Minibinder edits against the ribonuclease P protein component

The target is the ribonuclease P protein component from Alphaproteobacteria.

Target sequence: MTALPHAGRTAGNPIPVGTIRVGRLRKRAEFLGVAASGKKAAAPGVIVQTRRVDAAVPHLDAVADLWLGITCSRKVGNAVKRNRARRRLREAARVVLPRVAASGQDYVLIGRVETLTRPYAALISDLEGALRRLGVAQTGESR

Starting binder sequence: NDYYESEAEYDEKEFRQLLEDFIVSYKLFIKALENGDIDAIKEHADDAIYNAEMLIDFLEEQQ

The two are predicted to dock like this:
Amino acid sequence: MTALPHAGRTAGNPIPVGTIRVGRLRKRAEFLGVAASGKKAAAPGVIVQTRRVDAAVPHLDAVADLWLGITCSRKVGNAVKRNRARRRLREAARVVLPRVAASGQDYVLIGRVETLTRPYAALISDLEGALRRLGVAQTGESR
Amino acid sequence: NDYYESEAEYDEKEFRQLLEDFIVSYKLFIKALENGDIDAIKEHADDAIYNAEMLIDFLEEQQ
Repeated sequence: MTALPHAGRTAGNPIPVGTIRVGRLRKRAEFLGVAASGKKAAAPGVIVQTRRVDAAVPHLDAVADLWLGITCSRKVGNAVKRNRARRRLREAARVVLPRVAASGQDYVLIGRVETLTRPYAALISDLEGALRRLGVAQTGESR
Repeated sequence: NDYYESEAEYDEKEFRQLLEDFIVSYKLFIKALENGDIDAIKEHADDAIYNAEMLIDFLEEQQ
């Protein structure tokens, strides 16, 4: 089996060149480390926390360009509401992070009460705006 | 002064919440299957898979 080839060597749907690999924060210590950084931005539908990855401290998901954790404020409500908030944030993150989020960063998205009902387009804008305010949005064509 | 929770009590509360979230997503997935609601099937399956992964990570961390 050859290493991951350039696009077009193998028929079908190869991994596109420049595709951002989004890993997952999996350990509690990883979440706590991001929270302790103190870098955060709040938008109506999401709070974003971030920190620069220290290459000397490996992630459990070692093969990624950036890492994502999703959680909820306890104020969001019961299990149905928590599940919905996290699902909506997973969907928004799937669209936004590969396109605009800086590599070499951990990101934690925190669901809020308004996450449940905020229009999807507004949730996308909230996430993009929070990343910009944190100085971790990529410049260039993503504008 | 007993306001502070031990680490074991915190882990137990977190586990119960993760388990509750999984059980609820699983039950809603089953109901969606019974109703033939394709969009609901996809949504609740996605939730249940995500929640199961979080439970596994939690349990592995406790070892």

The structures and binding effects described here are all computed predictions, not laboratory measurements.

1. The first variant combines Y10W and D57Q. Binder Tyr10, in a loop, rests against target Arg28, while Asp57, on binder helix 2, forms salt bridges with target Arg24 and Arg26. The variant ranks lower than the starting design, which remains the baseline. Trp10 finds no lasting partner, and Gln57 touches Arg26 but makes neither bridge. The binder shifts, bringing its Asp11 to Arg28 and its Tyr50 and Glu53 to Arg24. These gains apparently fail to cover the losses, though either edit could be responsible.

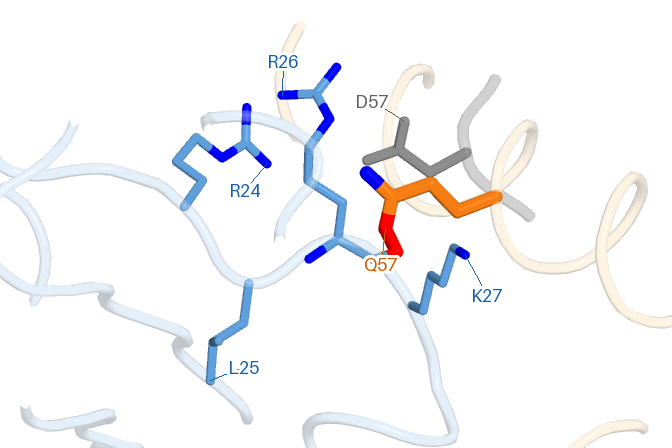
D57Q near target Arg24 and Arg26, with the old side chain in gray, the new one in orange and target residues in blue. Each close-up shows one of several predicted models, with close polar atoms joined by dashes; only those that persist from model to model count as bonds in the text.

2. D21S, D47W and Y50D span both binder helices. Asp21, on helix 1, pairs with target Arg82 and Arg86, touches Ala79 and has a backbone hydrogen bond with Asn83. On helix 2, Asp47 pairs with target Arg87 and Arg90, and Tyr50 lies against Arg90 while hydrogen bonding to the backbone of target Ile70. Predicted affinity falls sharply, and the binder can no longer be placed reliably. Removing two carboxylates from an arginine cluster is a likely cause, but the edits cannot be separated.

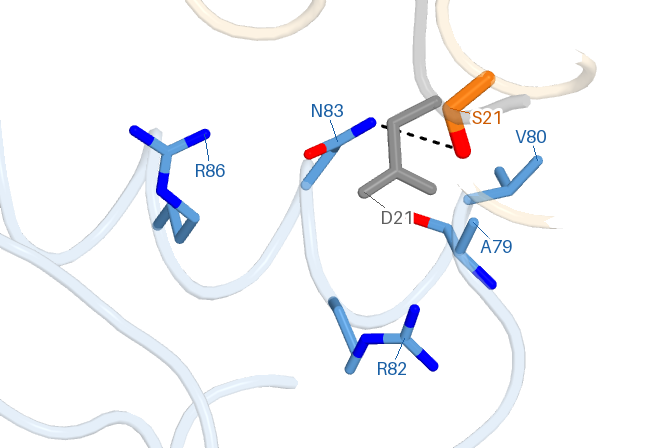
D21S with target Ala79, Arg82, Asn83 and Arg86.

3. D21Q and D57Q put neutral amides in place of the aspartates that pair with target Arg82 and Arg86, and with Arg24 and Arg26, respectively. The variant is predicted to bind much worse, and no dependable bound arrangement emerges. Since variant 1 also contains D57Q and loses less, suspicion falls on position 21, where glutamine is longer and lacks the charge for a salt bridge.

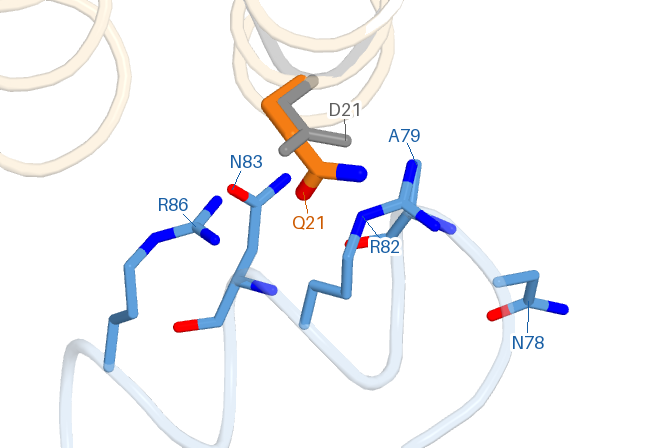
D21Q, with the variant laid onto the earlier design's pose, near target Arg82, Asn83 and Arg86.

4. E20Q and E60V each remove a negative charge. Binder Glu20, on helix 1, touches target Ala79 and pairs with Arg82, while Glu60, on helix 2, pairs with target Arg26. The ranking is essentially unchanged, and the baseline stays. Gln20 still meets Ala79 and Val60 has no regular contact, so both salt bridges are gone. They may be dispensable because binder Asp21 and Asp57 serve the same arginines.

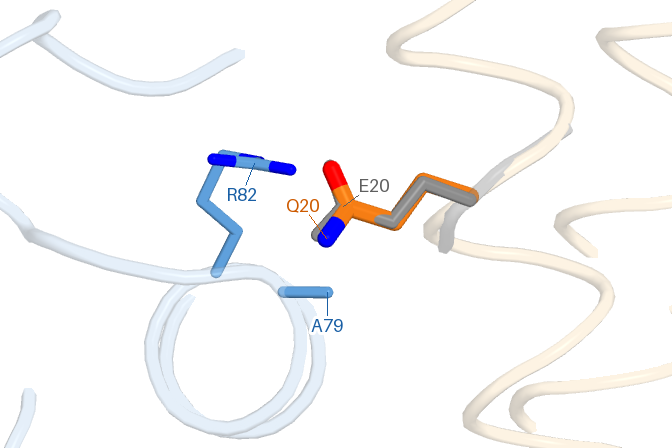
E20Q beside target Ala79 and Arg82.

5. R16E reverses the charge of a helix 1 residue with no stable target contact, and D57Y replaces the aspartate bridging target Arg24 and Arg26. The modelled interaction gets stronger, and both edits enter the baseline. Glu16 grazes target Arg74, and Tyr57 lies against Arg26. Elsewhere, binder Tyr10 reaches target Leu32, binder Asp11 meets target Arg28, and binder Gln17 hydrogen bonds to the backbone of target Cys72. An aromatic ring offers arginine a broad surface, and the charge reversal suits a basic target, so either edit could contribute.

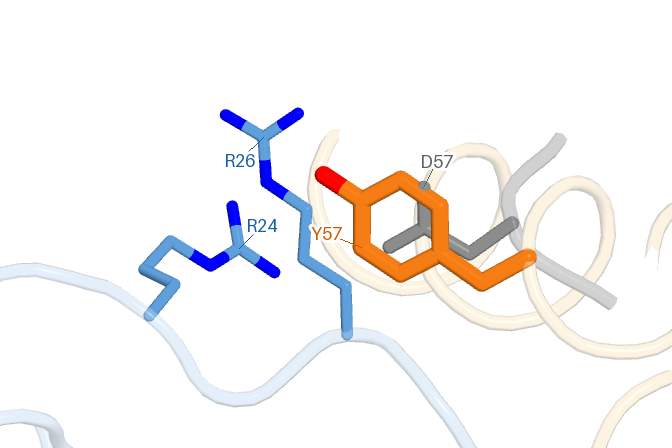
D57Y alongside target Arg24 and Arg26.

6. K13D, Q17M and V24A all lie on binder helix 1. Lys13 brushes target Arg74, Gln17 contacts target Arg82 and the Cys72 backbone, and Val24 sits against target Ala79. Predicted affinity rises, and all three edits are carried forward. Asp13 forms a salt bridge with Arg74, Met17 lies along Arg74 and Arg82, and Ala24 retains Ala79. Binder Leu28 gains target Val80, while binder Asp11, Glu20 and Met54 ease away from target Arg28, Ala79 and Phe31, respectively. Turning repulsion into attraction at Arg74 plausibly helps, as may the new nonpolar contacts, but no edit is isolated.

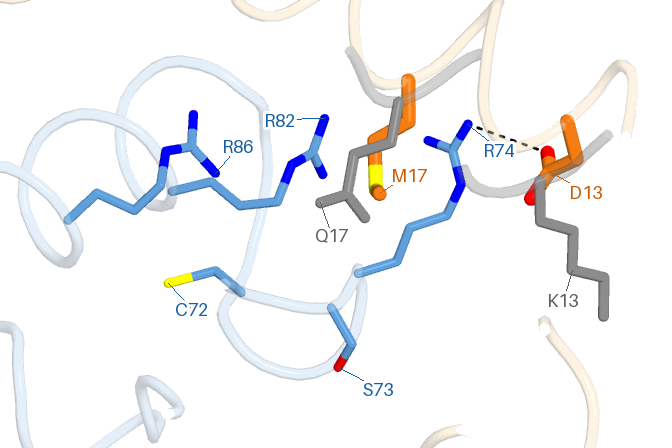
Q17M and K13D with target Cys72, Arg74 and Arg82.

7. Y3P changes the binder's N-terminal loop and F29Y changes helix 1, at positions that do not regularly touch the target. The variant ranks about level with the baseline and is not kept. Neither Pro3 nor Tyr29 picks up a contact, which fits their lying outside the interface.

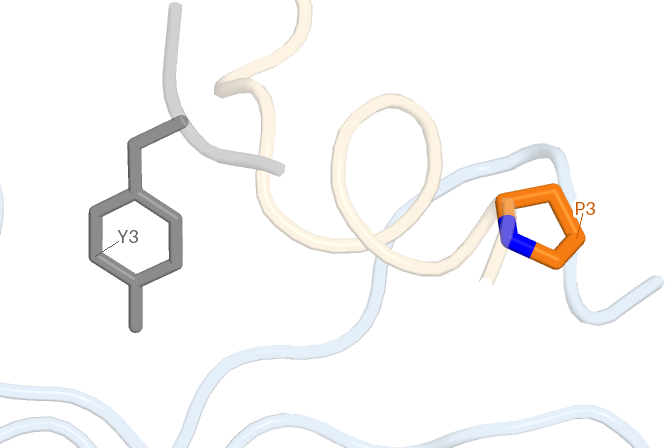
Y3P, with the old binder laid onto the new pose and no target residue near enough to be drawn.

8. D11L, in the loop, and E34K, on helix 1, replace acidic binder residues that have no persistent partner in the baseline. Predicted affinity holds steady, and neither edit is adopted. Leu11 only skims target Arg28, and Lys34 stays clear. Negative charge seems to matter little at these unpaired positions.

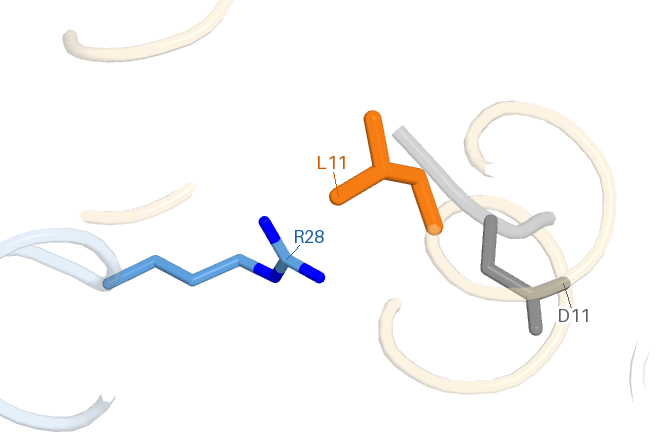
D11L near target Arg28.

9. D21R puts a positive charge at the site that pairs with target Arg82 and Arg86. E61L replaces a helix 2 glutamate that leans on target Lys27 and Arg28 and hydrogen bonds to the Arg28 backbone. The variant ranks far lower, with no trustworthy placement from which to read contacts. Arg21 would probably repel the target's arginines, and a leucine side chain cannot accept a hydrogen bond, so both edits may cost something.

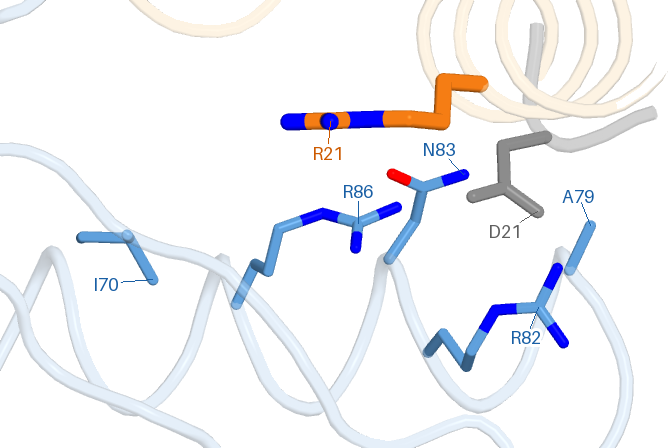
D21R among target Ala79, Arg82, Asn83 and Arg86.

10. A8E accompanies D11L, both at binder loop positions without a settled target contact. The modelled interaction is about as strong as before, so the baseline stands. Leu11 now rests on target Arg28, while Glu8 finds no partner. The added leucine contact evidently brings little.

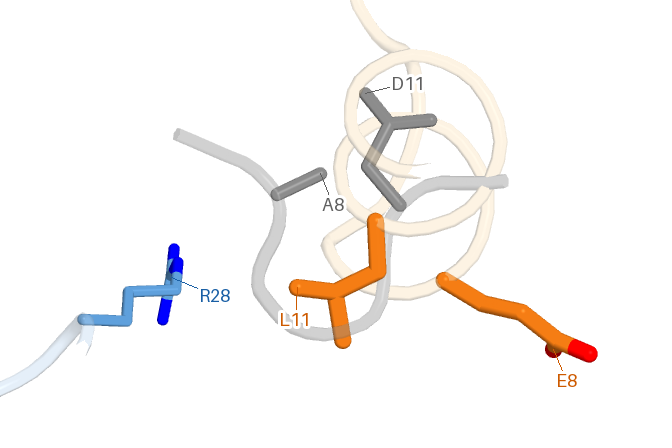
D11L and A8E with target Arg28.

11. D11L and E34K return with A32G, which alters another helix 1 residue that does not engage the target. The variant is predicted to bind about equally well, and its edits are left behind. Leu11 again lies against target Arg28, and Gly32 and Lys34 make no lasting contact. Glycine tends to destabilize helices, but no such cost is apparent here.

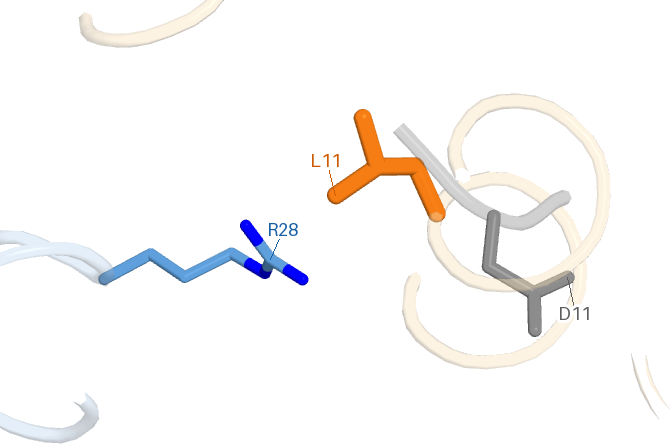
D11L next to target Arg28.

12. Y3P, at the noncontacting loop position, is paired with Y57D. The latter restores the starting aspartate where the baseline's tyrosine now lies against both target Arg24 and Arg26. The modelled interaction gets much weaker. Asp57 forms a salt bridge with Arg26 but loses Arg24, and Pro3 remains off the target. Because Y3P is tolerated in variant 7, Y57D is the likelier cause, suggesting that a ring spanning both arginines is worth more here than a charge pair.

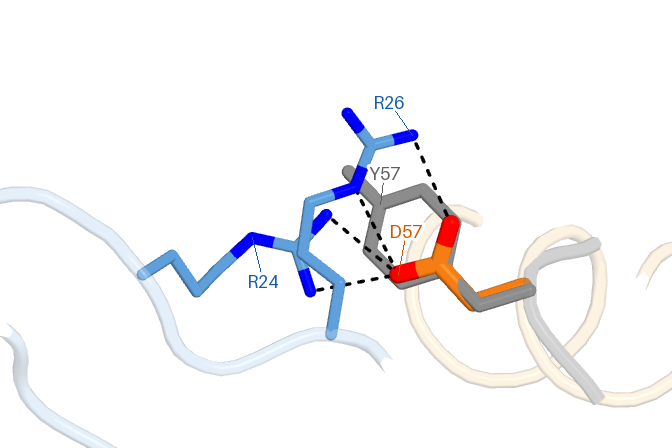
Y57D beside target Arg24 and Arg26.

13. E7D, S25D and E43D introduce three aspartates. Binder Glu7, in the loop, has no regular partner; Ser25, on helix 1, lightly touches target Asn83; and Glu43, on helix 2, forms a salt bridge with target Arg87. Predicted affinity falls steeply. Asp43 touches Arg87 without the bridge, Asp25 still only grazes Asn83, Asp7 stays free, and binder Met54 gains target Phe31. The lost bridge or an unpaired charge near Asn83 could hurt, but the contacts do not explain so large a drop.

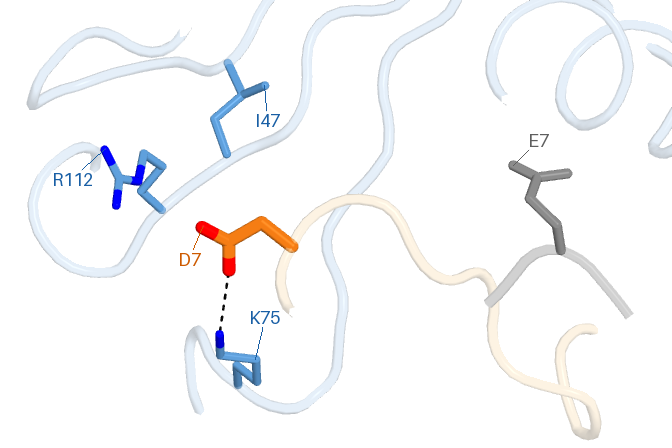
E7D, with the old binder laid onto the new pose, and target Ile47, Lys75 and Arg112.

14. E9W, A24W and M54F add aromatic bulk. Binder Glu9, in the loop, holds no contact, Ala24 sits against target Ala79, and Met54, on helix 2, just reaches target Arg24 and Phe31. The variant is predicted to bind far worse. Yet Trp9 meets target Phe31, Thr71 and Ser73, with a hydrogen bond to Thr71; Trp24 covers target Ala79 and Val80; and Phe54 settles on Phe31. These contacts do not account for the result. One possibility is that tryptophan crowds the close approach at position 24.

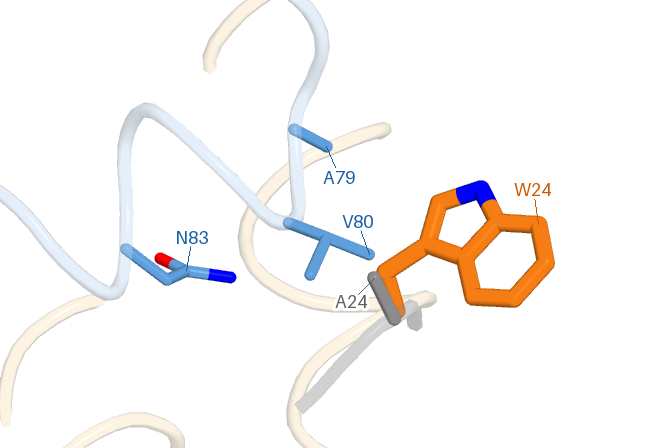
A24W with target Ala79, Val80 and Asn83.

15. E43Y and Y50Q alter binder helix 2, where Glu43 pairs with target Arg87 and Tyr50 lies against target Arg24 and Arg90. The variant ranks much lower. Both new residues keep those neighbors, but the salt bridge disappears. Binder Leu28 and Asp47 lose their packing against target Val80 and Arg87, while binder Glu53 and Tyr57 gain target Arg26 and Leu60, respectively. The missing charge, the missing ring at position 50, or both may underlie the loss.

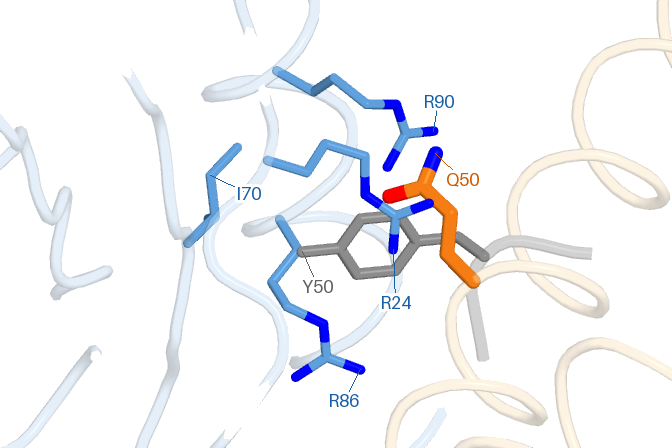
Y50Q amid target Arg24, Ile70, Arg86 and Arg90.

16. E9R, E43D and E53D replace three binder glutamates. Glu9 is free in the loop, while Glu43 and Glu53, on helix 2, pair with target Arg87 and Arg24, respectively. Predicted affinity is about unchanged, and the baseline is retained. Arg9 has no partner, Asp53 preserves its bridge, and Asp43 again touches Arg87 without one. That bridge thus appears dispensable, which points toward S25D or E7D in variant 13, and toward Y50Q or the bulk of Tyr43 in variant 15.

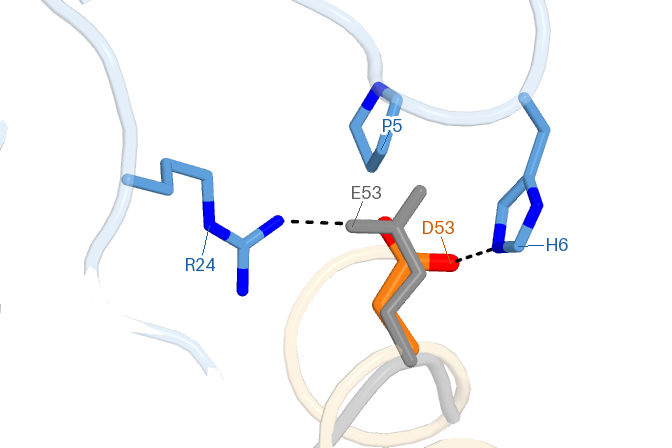
E53D near target Pro5, His6 and Arg24.

17. D13R, M17Q and D46Y change three binder residues that face arginines. Asp13 pairs with target Arg74, Met17 lies along target Arg74 and Arg82, and Asp46, on helix 2, pairs with target Arg90. The modelled interaction gets weaker. Arg13 loses hold of the target, Gln17 touches Arg82 and recovers its bond to the target Cys72 backbone, and Tyr46 meets Arg90 without a salt bridge. The binder shifts, its Tyr50 moving from Arg90 to target Arg86 and its Met54 reaching target Phe31. The lost charge pairs are a plausible cause, though each edit's share is unknown.

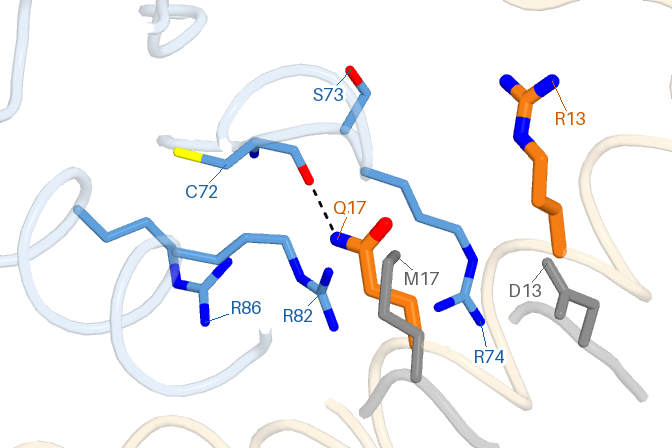
M17Q and D13R with target Cys72, Arg74 and Arg82.

The best design overall is variant 6, which carries K13D, R16E, Q17M, V24A and D57Y. It ranks higher than the start, and its interface is predicted with confidence.

Final binder sequence: NDYYESEAEYDEDEFEMLLEDFIASYKLFIKALENGDIDAIKEHADDAIYNAEMLIYFLEEQQ

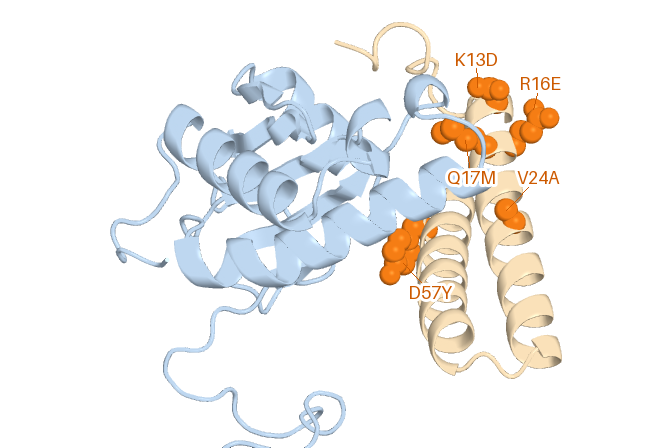
The final complex, with the target in pale blue, the binder in pale orange and side chains that differ from the start as orange spheres.

The predictions favor a binder that meets this arginine-rich surface with well-placed carboxylates and with side chains that can lie along the arginines. On helix 1, the clearest preference is for Asp21, facing target Arg82 and Arg86: every variant replacing it ranks far lower, although each has other edits too. Also favored, as a group, are an acid at 13 for target Arg74, a flexible nonpolar chain at 17 and a small residue at 24 against target Ala79.

On helix 2, the favored design keeps Asp46 and Asp47 by the target's Arg87 and Arg90 patch, Tyr50 against target Arg24 and Arg90, and Glu61 at the backbone of target Arg28, though the evidence for each comes from combined edits. At 57, tyrosine appears preferable to aspartate against target Arg24 and Arg26. The salt bridges from binder positions 20, 43 and 60 seem less important, and the edits tried at 3, 8, 11, 29, 32 and 34 can be tolerated without gain.

The predictions argue against neutralizing or reversing the charge at 21, stripping several central acids together, and loading positions 9, 24 and 54 with large aromatics at once, which adds contacts yet sharply lowers predicted affinity.